The target is a TlpA family protein disulfide reductase from Tannerella.

Target sequence: MHGQDNSALLKVGTQAPAFTLTSIEGETISLSDFKGRYVLIDFWASWCHDCRKASPEMVALFAKYGKENITFLGVSFDDKRENWENAVKHDQLTWTHVSELKKWKETTISGQYGIRWIPTVYLIDPDGRVAYADINGRGLEKKLHEIFGRR

Starting binder sequence: SIEELIARLMEIYRALFKRDTEAAYALMRWAKKNLTLAEKREFLSELQDEQADYTSEELWAKHHRIMQVLQ

A model of the two together, with the target as the first chain:
Amino acid sequence: MHGQDNSALLKVGTQAPAFTLTSIEGETISLSDFKGRYVLIDFWASWCHDCRKASPEMVALFAKYGKENITFLGVSFDDKRENWENAVKHDQLTWTHVSELKKWKETTISGQYGIRWIPTVYLIDPDGRVAYADINGRGLEKKLHEIFGRR
Amino acid sequence: SIEELIARLMEIYRALFKRDTEAAYALMRWAKKNLTLAEKREFLSELQDEQADYTSEELWAKHHRIMQVLQ
Repeated sequence: MHGQDNSALLKVGTQAPAFTLTSIEGETISLSDFKGRYVLIDFWASWCHDCRKASPEMVALFAKYGKENITFLGVSFDDKRENWENAVKHDQLTWTHVSELKKWKETTISGQYGIRWIPTVYLIDPDGRVAYADINGRGLEKKLHEIFGRR
Repeated sequence: SIEELIARLMEIYRALFKRDTEAAYALMRWAKKNLTLAEKREFLSELQDEQADYTSEELWAKHHRIMQVLQ
């Protein structure tokens, strides 16, 4: 047993809670900036063992789907900027990353998205509604294939 | 309440982690056998959050290995 299940996560079809966070580069990024696109939100942290073990799989998904009508967005629960930046570089997580730079249980976004374990992955559809949510991202590749797979 | 129980367990764990590695493992084995599913989920969530506090890789890895017993 992995200790957590999806019961705290937002249900498919729910309007995704709005947020505005700051990127590694200092840019202000809002979820609404991505209306009209899918958004894959990866909730993670540099100190999270399971997150770091999952990084190669996320990199592979980005290589496969990153040019589709989808934006990858990392939301980090790091509270130390250097650790966050170093992990992004080391694990080759070359998509957009944002953070409150607070411990995850002190962040607003963790409560809004029902985060009780990381990694947790959400997929938000072009209308801003939850299309998929799962702790550890199980079934994510299957979901992306259903949406973007060869037609 | 679940929150009060887990806060107490985290206090015990923090004390054991520094002093008595085998007792810290025993706490996790006890928790695995004795806690309800809801209590285990809350304990694991707090244990995962605790991992952010370790400044050395040795302590981080030790904590991770102990936490895995409960998973």

All structures and binding effects described here are computational predictions, and none has been tested by experiment.

## Trial 1: H64F

In the starting design, the first parent sequence, binder His64 on helix 4 packed against target His49 and hydrogen-bonded to it. The H64F variant's predicted affinity sank far below the parent's. No reliable binding arrangement emerged. Phenylalanine keeps a flat ring but lacks histidine's nitrogens, so the lost hydrogen bond or the extra bulk may have been responsible.

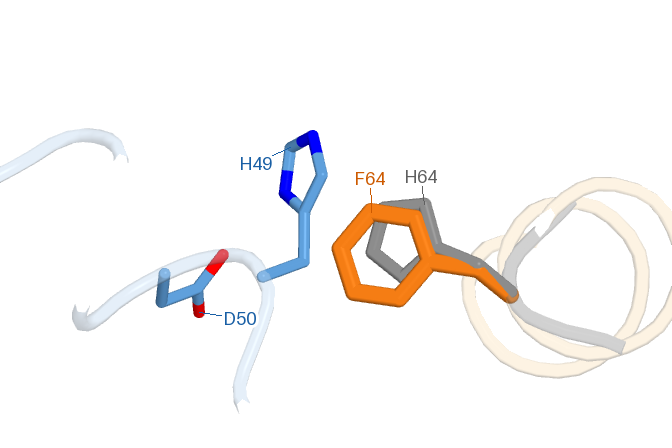
H64F overlaid on the parent's pose near target His49 and Asp50, with the old side chain gray, the new one orange and target residues blue. These views use one predicted model apiece and draw its polar contacts as dashes; some don't hold up in repeat predictions, and the text doesn't count them.

## Trial 2: R19T

Binder Arg19, on helix 1, had no consistent contact with the target. For R19T, the predicted call was much worse. The binder could not be placed with confidence. Contacts do not explain this, though threonine is a relatively poor helix former and may have disturbed the fold.

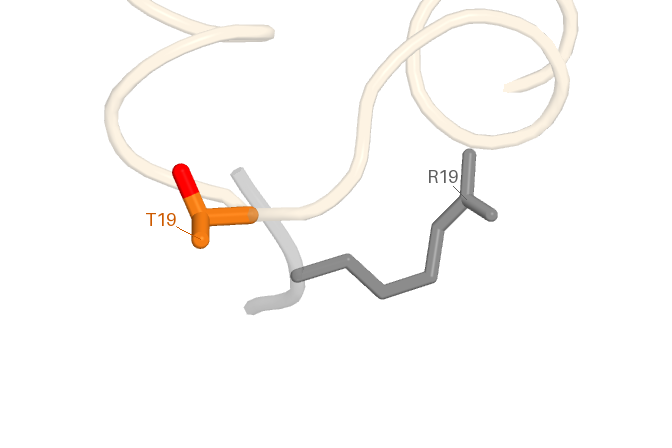
R19T overlaid on the parent's pose, with no target residue close enough to show.

## Trial 3: A52T

Binder Ala52, on helix 3, rested against target Trp47. On this prediction, A52T would make binding much weaker. The modeled complex was uncertain, perhaps because a branched, polar side chain fitted poorly where a methyl group had met the indole ring.

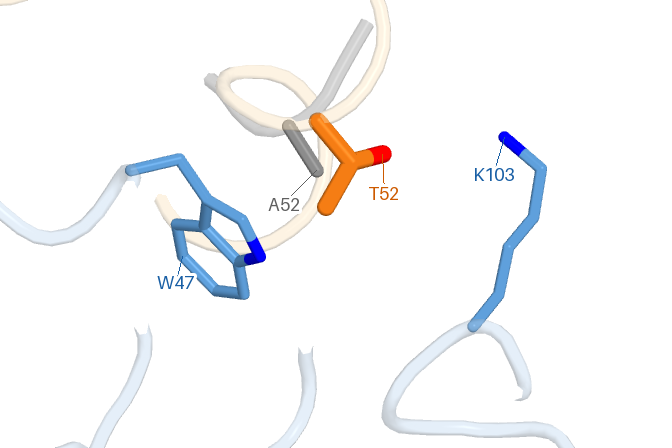
A52T near target Trp47 and Lys103.

## Trial 4: Q48E

Binder Gln48, on helix 3, lay against target Trp117 and hydrogen-bonded to the backbone of target Ile118. Relative to the parent sequence, Q48E seemed in the model to strongly disfavor complex formation. No dependable pose was found. Glutamate preserves the shape but replaces a hydrogen-bond donor with a negative charge, probably a costly exchange in this sheltered spot.

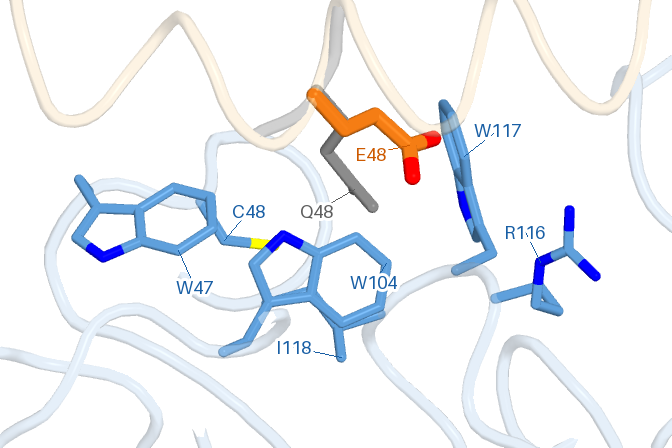
Q48E overlaid on the parent's pose near target Trp47, Trp104, Trp117 and Ile118.

## Trial 5: E42K

Binder Glu42, on helix 3, formed a salt bridge with target Arg116. With E42K, the complex was expected to be less stable. The lysine found no lasting partner, and binder Trp60 lost both its hydrogen bond to the target's Trp47 backbone and its packing on target His49. Turning attraction into repulsion may have loosened the interface well beyond the changed site.

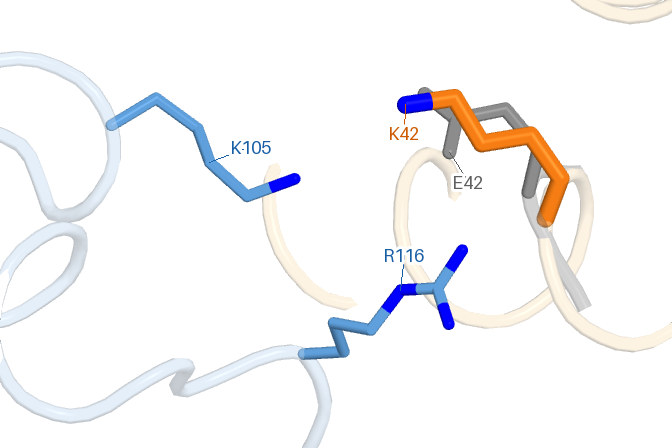
E42K near target Lys105 and Arg116.

## Trial 6: E42A/D49N/W60F

Besides binder Glu42 and its bridge to target Arg116, this trial changed binder Asp49, which lay against target Trp104 and Lys105. It also changed binder Trp60 on helix 4, which packed on target Trp47 and His49 and hydrogen-bonded to the Trp47 backbone.

In the calculation, E42A/D49N/W60F appeared to compromise binding severely. The binder's placement became unreliable. Two negative charges and the indole's hydrogen-bond donor disappeared together, so no single loss could be blamed.

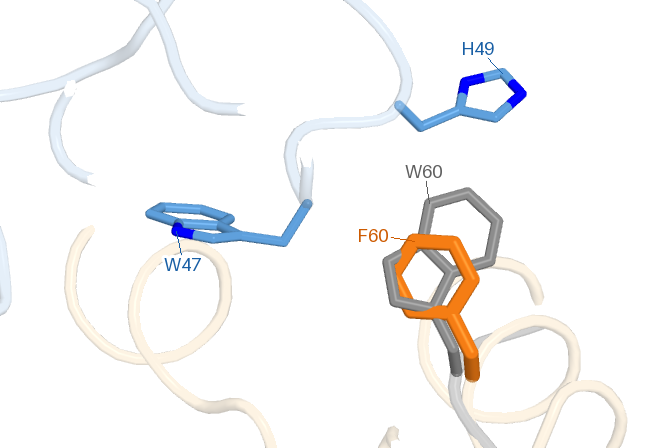
W60F overlaid on the parent's pose near target Trp47 and His49.

## Trial 7: Q51K

Binder Gln51, on helix 3, only grazed target Trp47 and His49. The Q51K variant's predicted affinity fell far below the parent's. No trustworthy complex was obtained. Such light contact hardly explains the drop, although a longer, positive side chain may have been difficult to accommodate there.

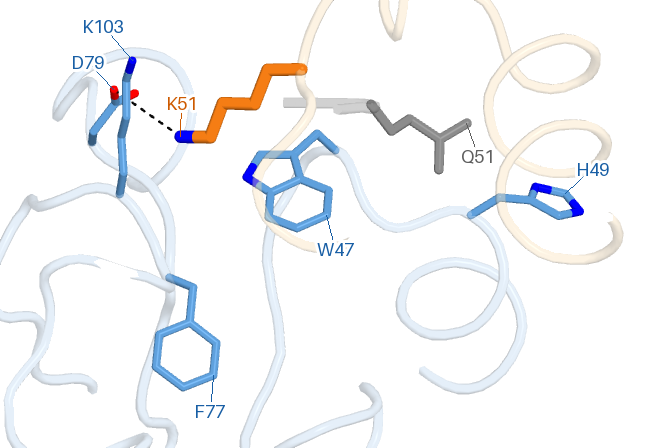
Q51K near target Trp47, His49, Asp79 and Lys103.

## Trial 8: I2K/E46D/E57P

Binder Glu46, on helix 3, formed a salt bridge with target Lys105, while Ile2 on helix 1 and Glu57 on helix 4 had no regular target partners. For I2K/E46D/E57P, the computed call was no real difference, and the parent was retained.

Binder Asp46 kept the bridge, the other two new residues stayed off the target, and binder Asp49 gained a bridge to target Lys103. Preserving the negative charge at position 46 seemed to be enough.

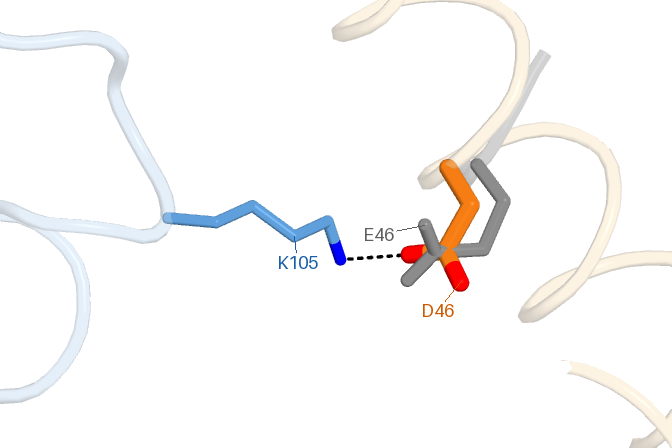
E46D beside target Lys105.

## Trial 9: L44R

Binder Leu44, on helix 3, packed against target Gly3 in the N-terminal loop. On this prediction, L44R would leave binding about the same, so it was not adopted. Arginine also lay against Gly3, probably using the hydrocarbon part of its side chain in place of leucine.

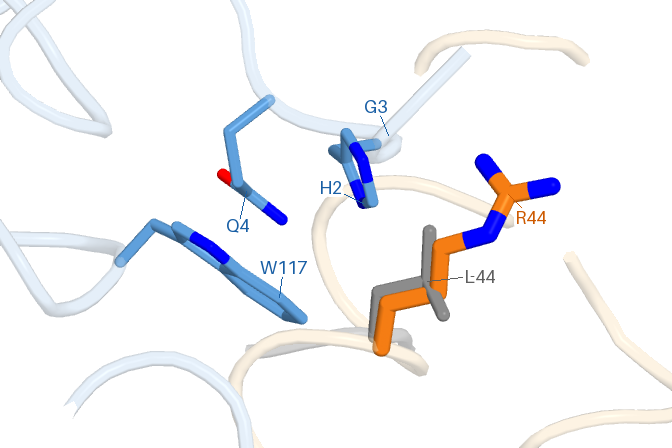
L44R near target His2, Gly3, Gln4 and Trp117.

## Trial 10: Q48F

This trial returned to binder Gln48, which met target Trp117 and the Ile118 backbone. Relative to the parent sequence, Q48F seemed to heavily disfavor the modeled complex. The binding arrangement was left unresolved. An aromatic ring might suit a neighboring tryptophan, but it is bulkier than glutamine and cannot supply the same hydrogen bond.

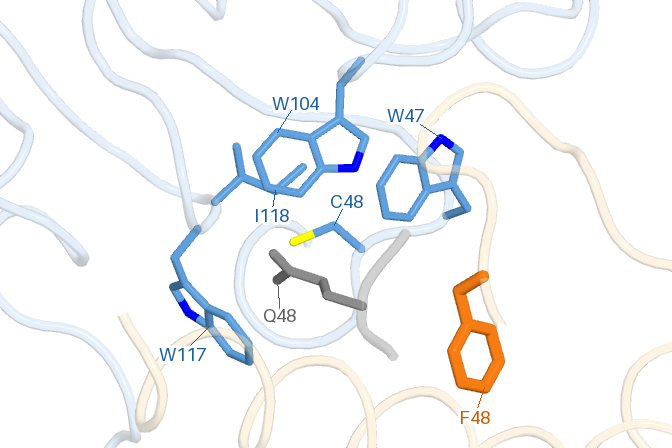
Q48F overlaid on the parent's pose near target Trp47, Trp104, Trp117 and Ile118.

## Trial 11: R41H

Binder Arg41, on helix 3, packed on target Gln4 and Asp5, with a backbone hydrogen bond involving Gln4 and a salt bridge to Asp5. With R41H, the complex was expected to be about as stable as before, and the parent stayed. Histidine merely brushed target Gly3, Gln4 and Asp5, suggesting that arginine's polar contacts had contributed little overall.

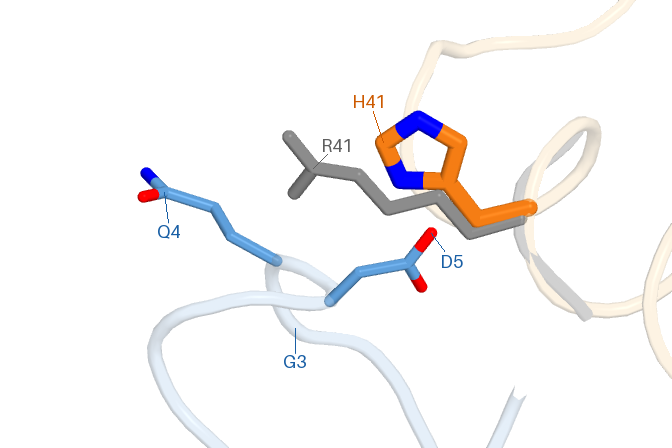
R41H near target Gly3, Gln4 and Asp5.

## Trial 12: Q48I

Here isoleucine replaced binder Gln48, the partner of target Trp117 and Ile118. In the calculation, Q48I appeared to compromise binding badly. Again there was no credible pose. Acidic, aromatic and aliphatic replacements had now all fared poorly, pointing to a need for glutamine's neutral, hydrogen-bonding amide.

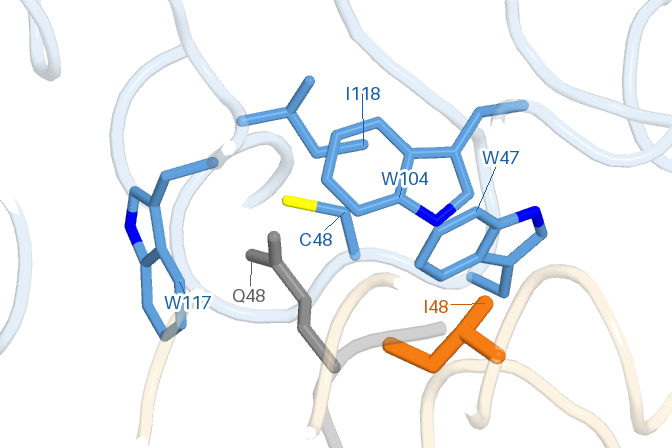
Q48I overlaid on the parent's pose near target Trp47, Trp104, Trp117 and Ile118.

## Trial 13: E50A

Binder Glu50, on helix 3, made no persistent contact with the target. The E50A variant's predicted affinity rose above the parent's, and it became the new parent sequence.

Alanine made no such contact either, so the gain was presumably indirect. It favors helices, and removing a charge may have eased repulsion among the binder's nearby Glu46, Asp49 and Asp53.

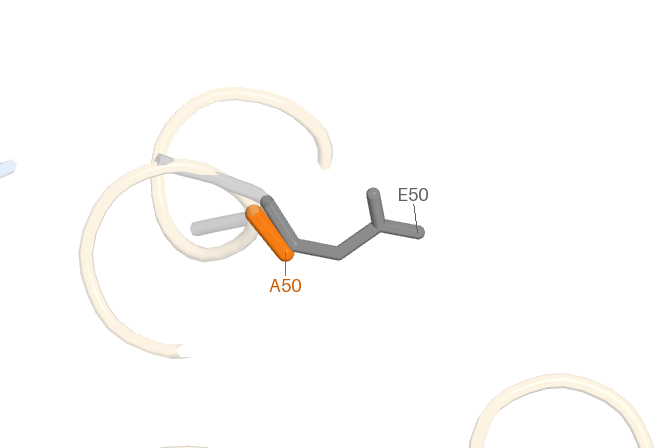
E50A, with no target residue close enough to show.

## Trial 14: A61E

Binder Ala61, on helix 4, had no stable target contact. For A61E, the predicted call was better, and the change joined E50A in the parent sequence. The longer glutamate reached target His49 and hydrogen-bonded to it. This probably reinforced a site already held by binder Trp60 and His64.

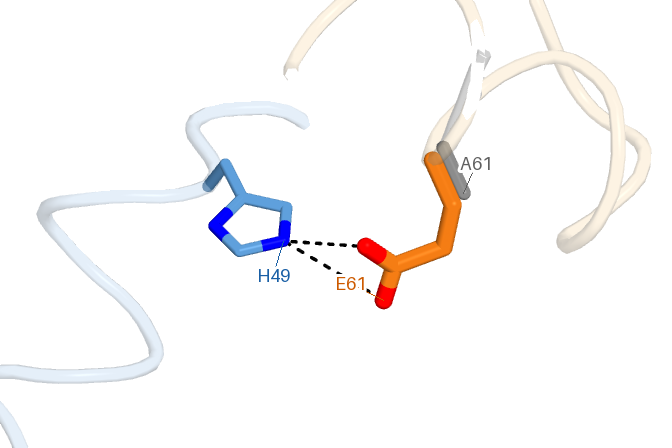
A61E beside target His49.

## Trial 15: D20S/L37S/A50D

Binder Leu37, on helix 3, lightly touched target Gly3 in the current parent, while the binder's loop residue Asp20 and Ala50 had no regular target contacts. On this prediction, D20S/L37S/A50D would make binding weaker.

Binder Ser37 packed on target Met1, and the other two stayed clear. Restoring an acid at position 50 may have undone the benefit of E50A, but the three changes were not separated.

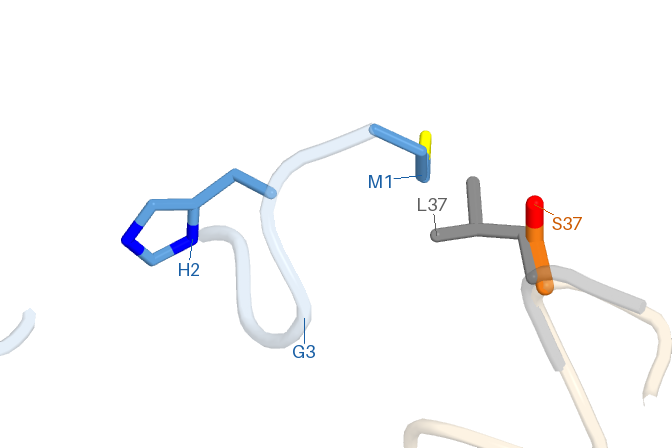
L37S near target Met1, His2 and Gly3.

## Trial 16: D20S/R41F/L70V

Binder Arg41 still had its backbone hydrogen bond with target Gln4 and its bridge to target Asp5. Binder Asp20 and Leu70, on helix 4, had no sustained target contacts. Relative to the parent sequence, D20S/R41F/L70V seemed in the model to favor complex formation, and all three changes were carried forward.

Binder Phe41 packed on target Met1, Gln4 and Asp5. Ser20 and Val70 stayed off the target, and binder Gln71 lost its packing on target Trp117. A broad nonpolar ring may have suited the N-terminal loop better than a charge, although R41F was never tried alone.

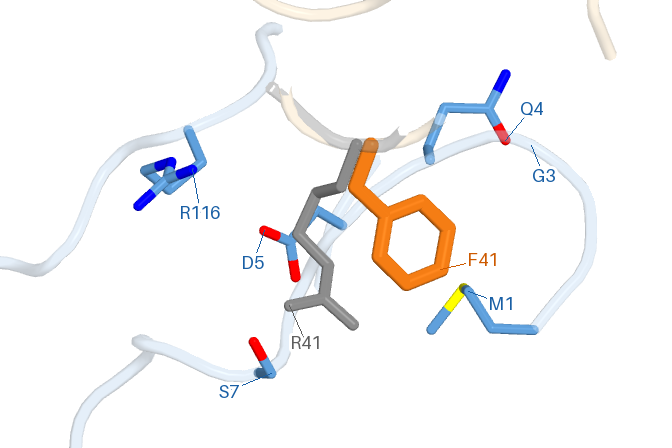
R41F near target Met1, Gly3, Gln4, Asp5 and Arg116.

## Trial 17: E46D

This trial shortened binder Glu46, still paired with target Lys105. With E46D alone, the complex was expected to be about as stable as before, so glutamate was retained. The salt bridge survived, as in trial 8, probably because the flexible lysine could reach either acid.

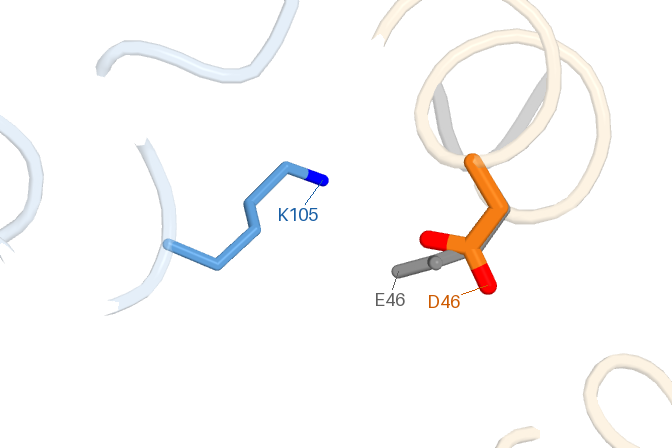
E46D beside target Lys105.

## Trial 18: L37A/E46Y/D49R

Binder Leu37 no longer contacted the target consistently, but binder Glu46 bridged to target Lys105, and binder Asp49 packed on target Trp104 and Lys105. In the calculation, L37A/E46Y/D49R appeared to compromise binding greatly.

The binder shifted position. Its Ala37 and Tyr46 had no steady partners, and Arg49 packed only on target Trp104. Binder Ser45 lost its hydrogen bond to target Lys105, and binder Met67 lost its packing on target Trp117. Removing two acids and adding a positive charge near Lys105 was a plausible cause, though no change was isolated.

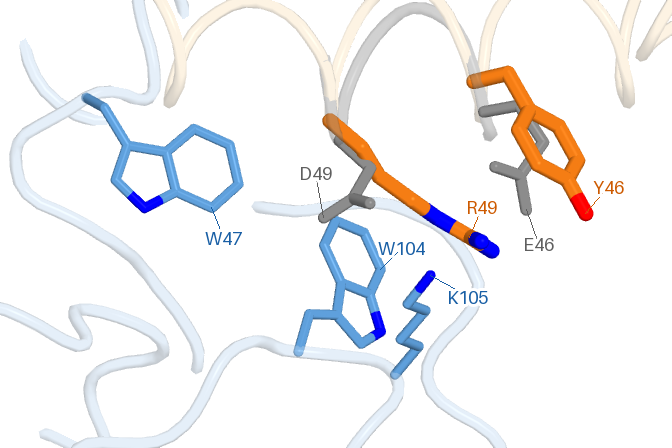
D49R and E46Y near target Trp47, Trp104 and Lys105.

## The resulting design

The best design came from trial 16 and carried D20S/R41F/E50A/A61E/L70V. It was predicted to bind far better than the starting design, with a confidently modeled interface.

Final binder sequence: SIEELIARLMEIYRALFKRSTEAAYALMRWAKKNLTLAEKFEFLSELQDAQADYTSEELWEKHHRIMQVVQ

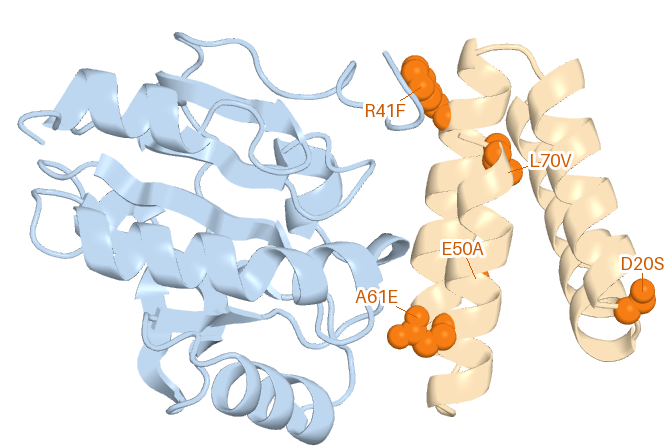
The whole final complex, with the target pale blue, the binder pale orange and side chains that differ from the start as orange spheres.

## What the predictions favor

Binder helices 3 and 4 carried the interface. At its center, the predictions favored glutamine at binder position 48, packing on target Trp104, Trp117 and Ile118 and hydrogen-bonding to the Ile118 backbone. Binder Met67 added nonpolar packing on Trp117.

Around target Trp47 and His49, they favored a small side chain at binder position 52 and hydrogen-bonding groups at Gln51, Glu61 and His64. Binder Trp60 supplied both packing and a hydrogen bond, though it was never changed alone.

The target's Arg116 and Lys105 were best met by acids: glutamate at binder position 42, and either glutamate or aspartate at 46. Binder Ser45 hydrogen-bonded to Lys105 and the Arg116 backbone, while binder Asp49 lay against Trp104 and Lys105. The target's N-terminal loop was more forgiving, accepting leucine or arginine at binder position 44 and arginine, histidine or phenylalanine at 41, with phenylalanine in the best design.

The predictions argued against replacing binder Gln48, putting phenylalanine at 64 or threonine at 52, and introducing positive charge at 42, 51 or, less certainly, 49. Binder positions away from the target also mattered: alanine was preferred to glutamate at 50, and arginine strongly preferred to threonine at 19.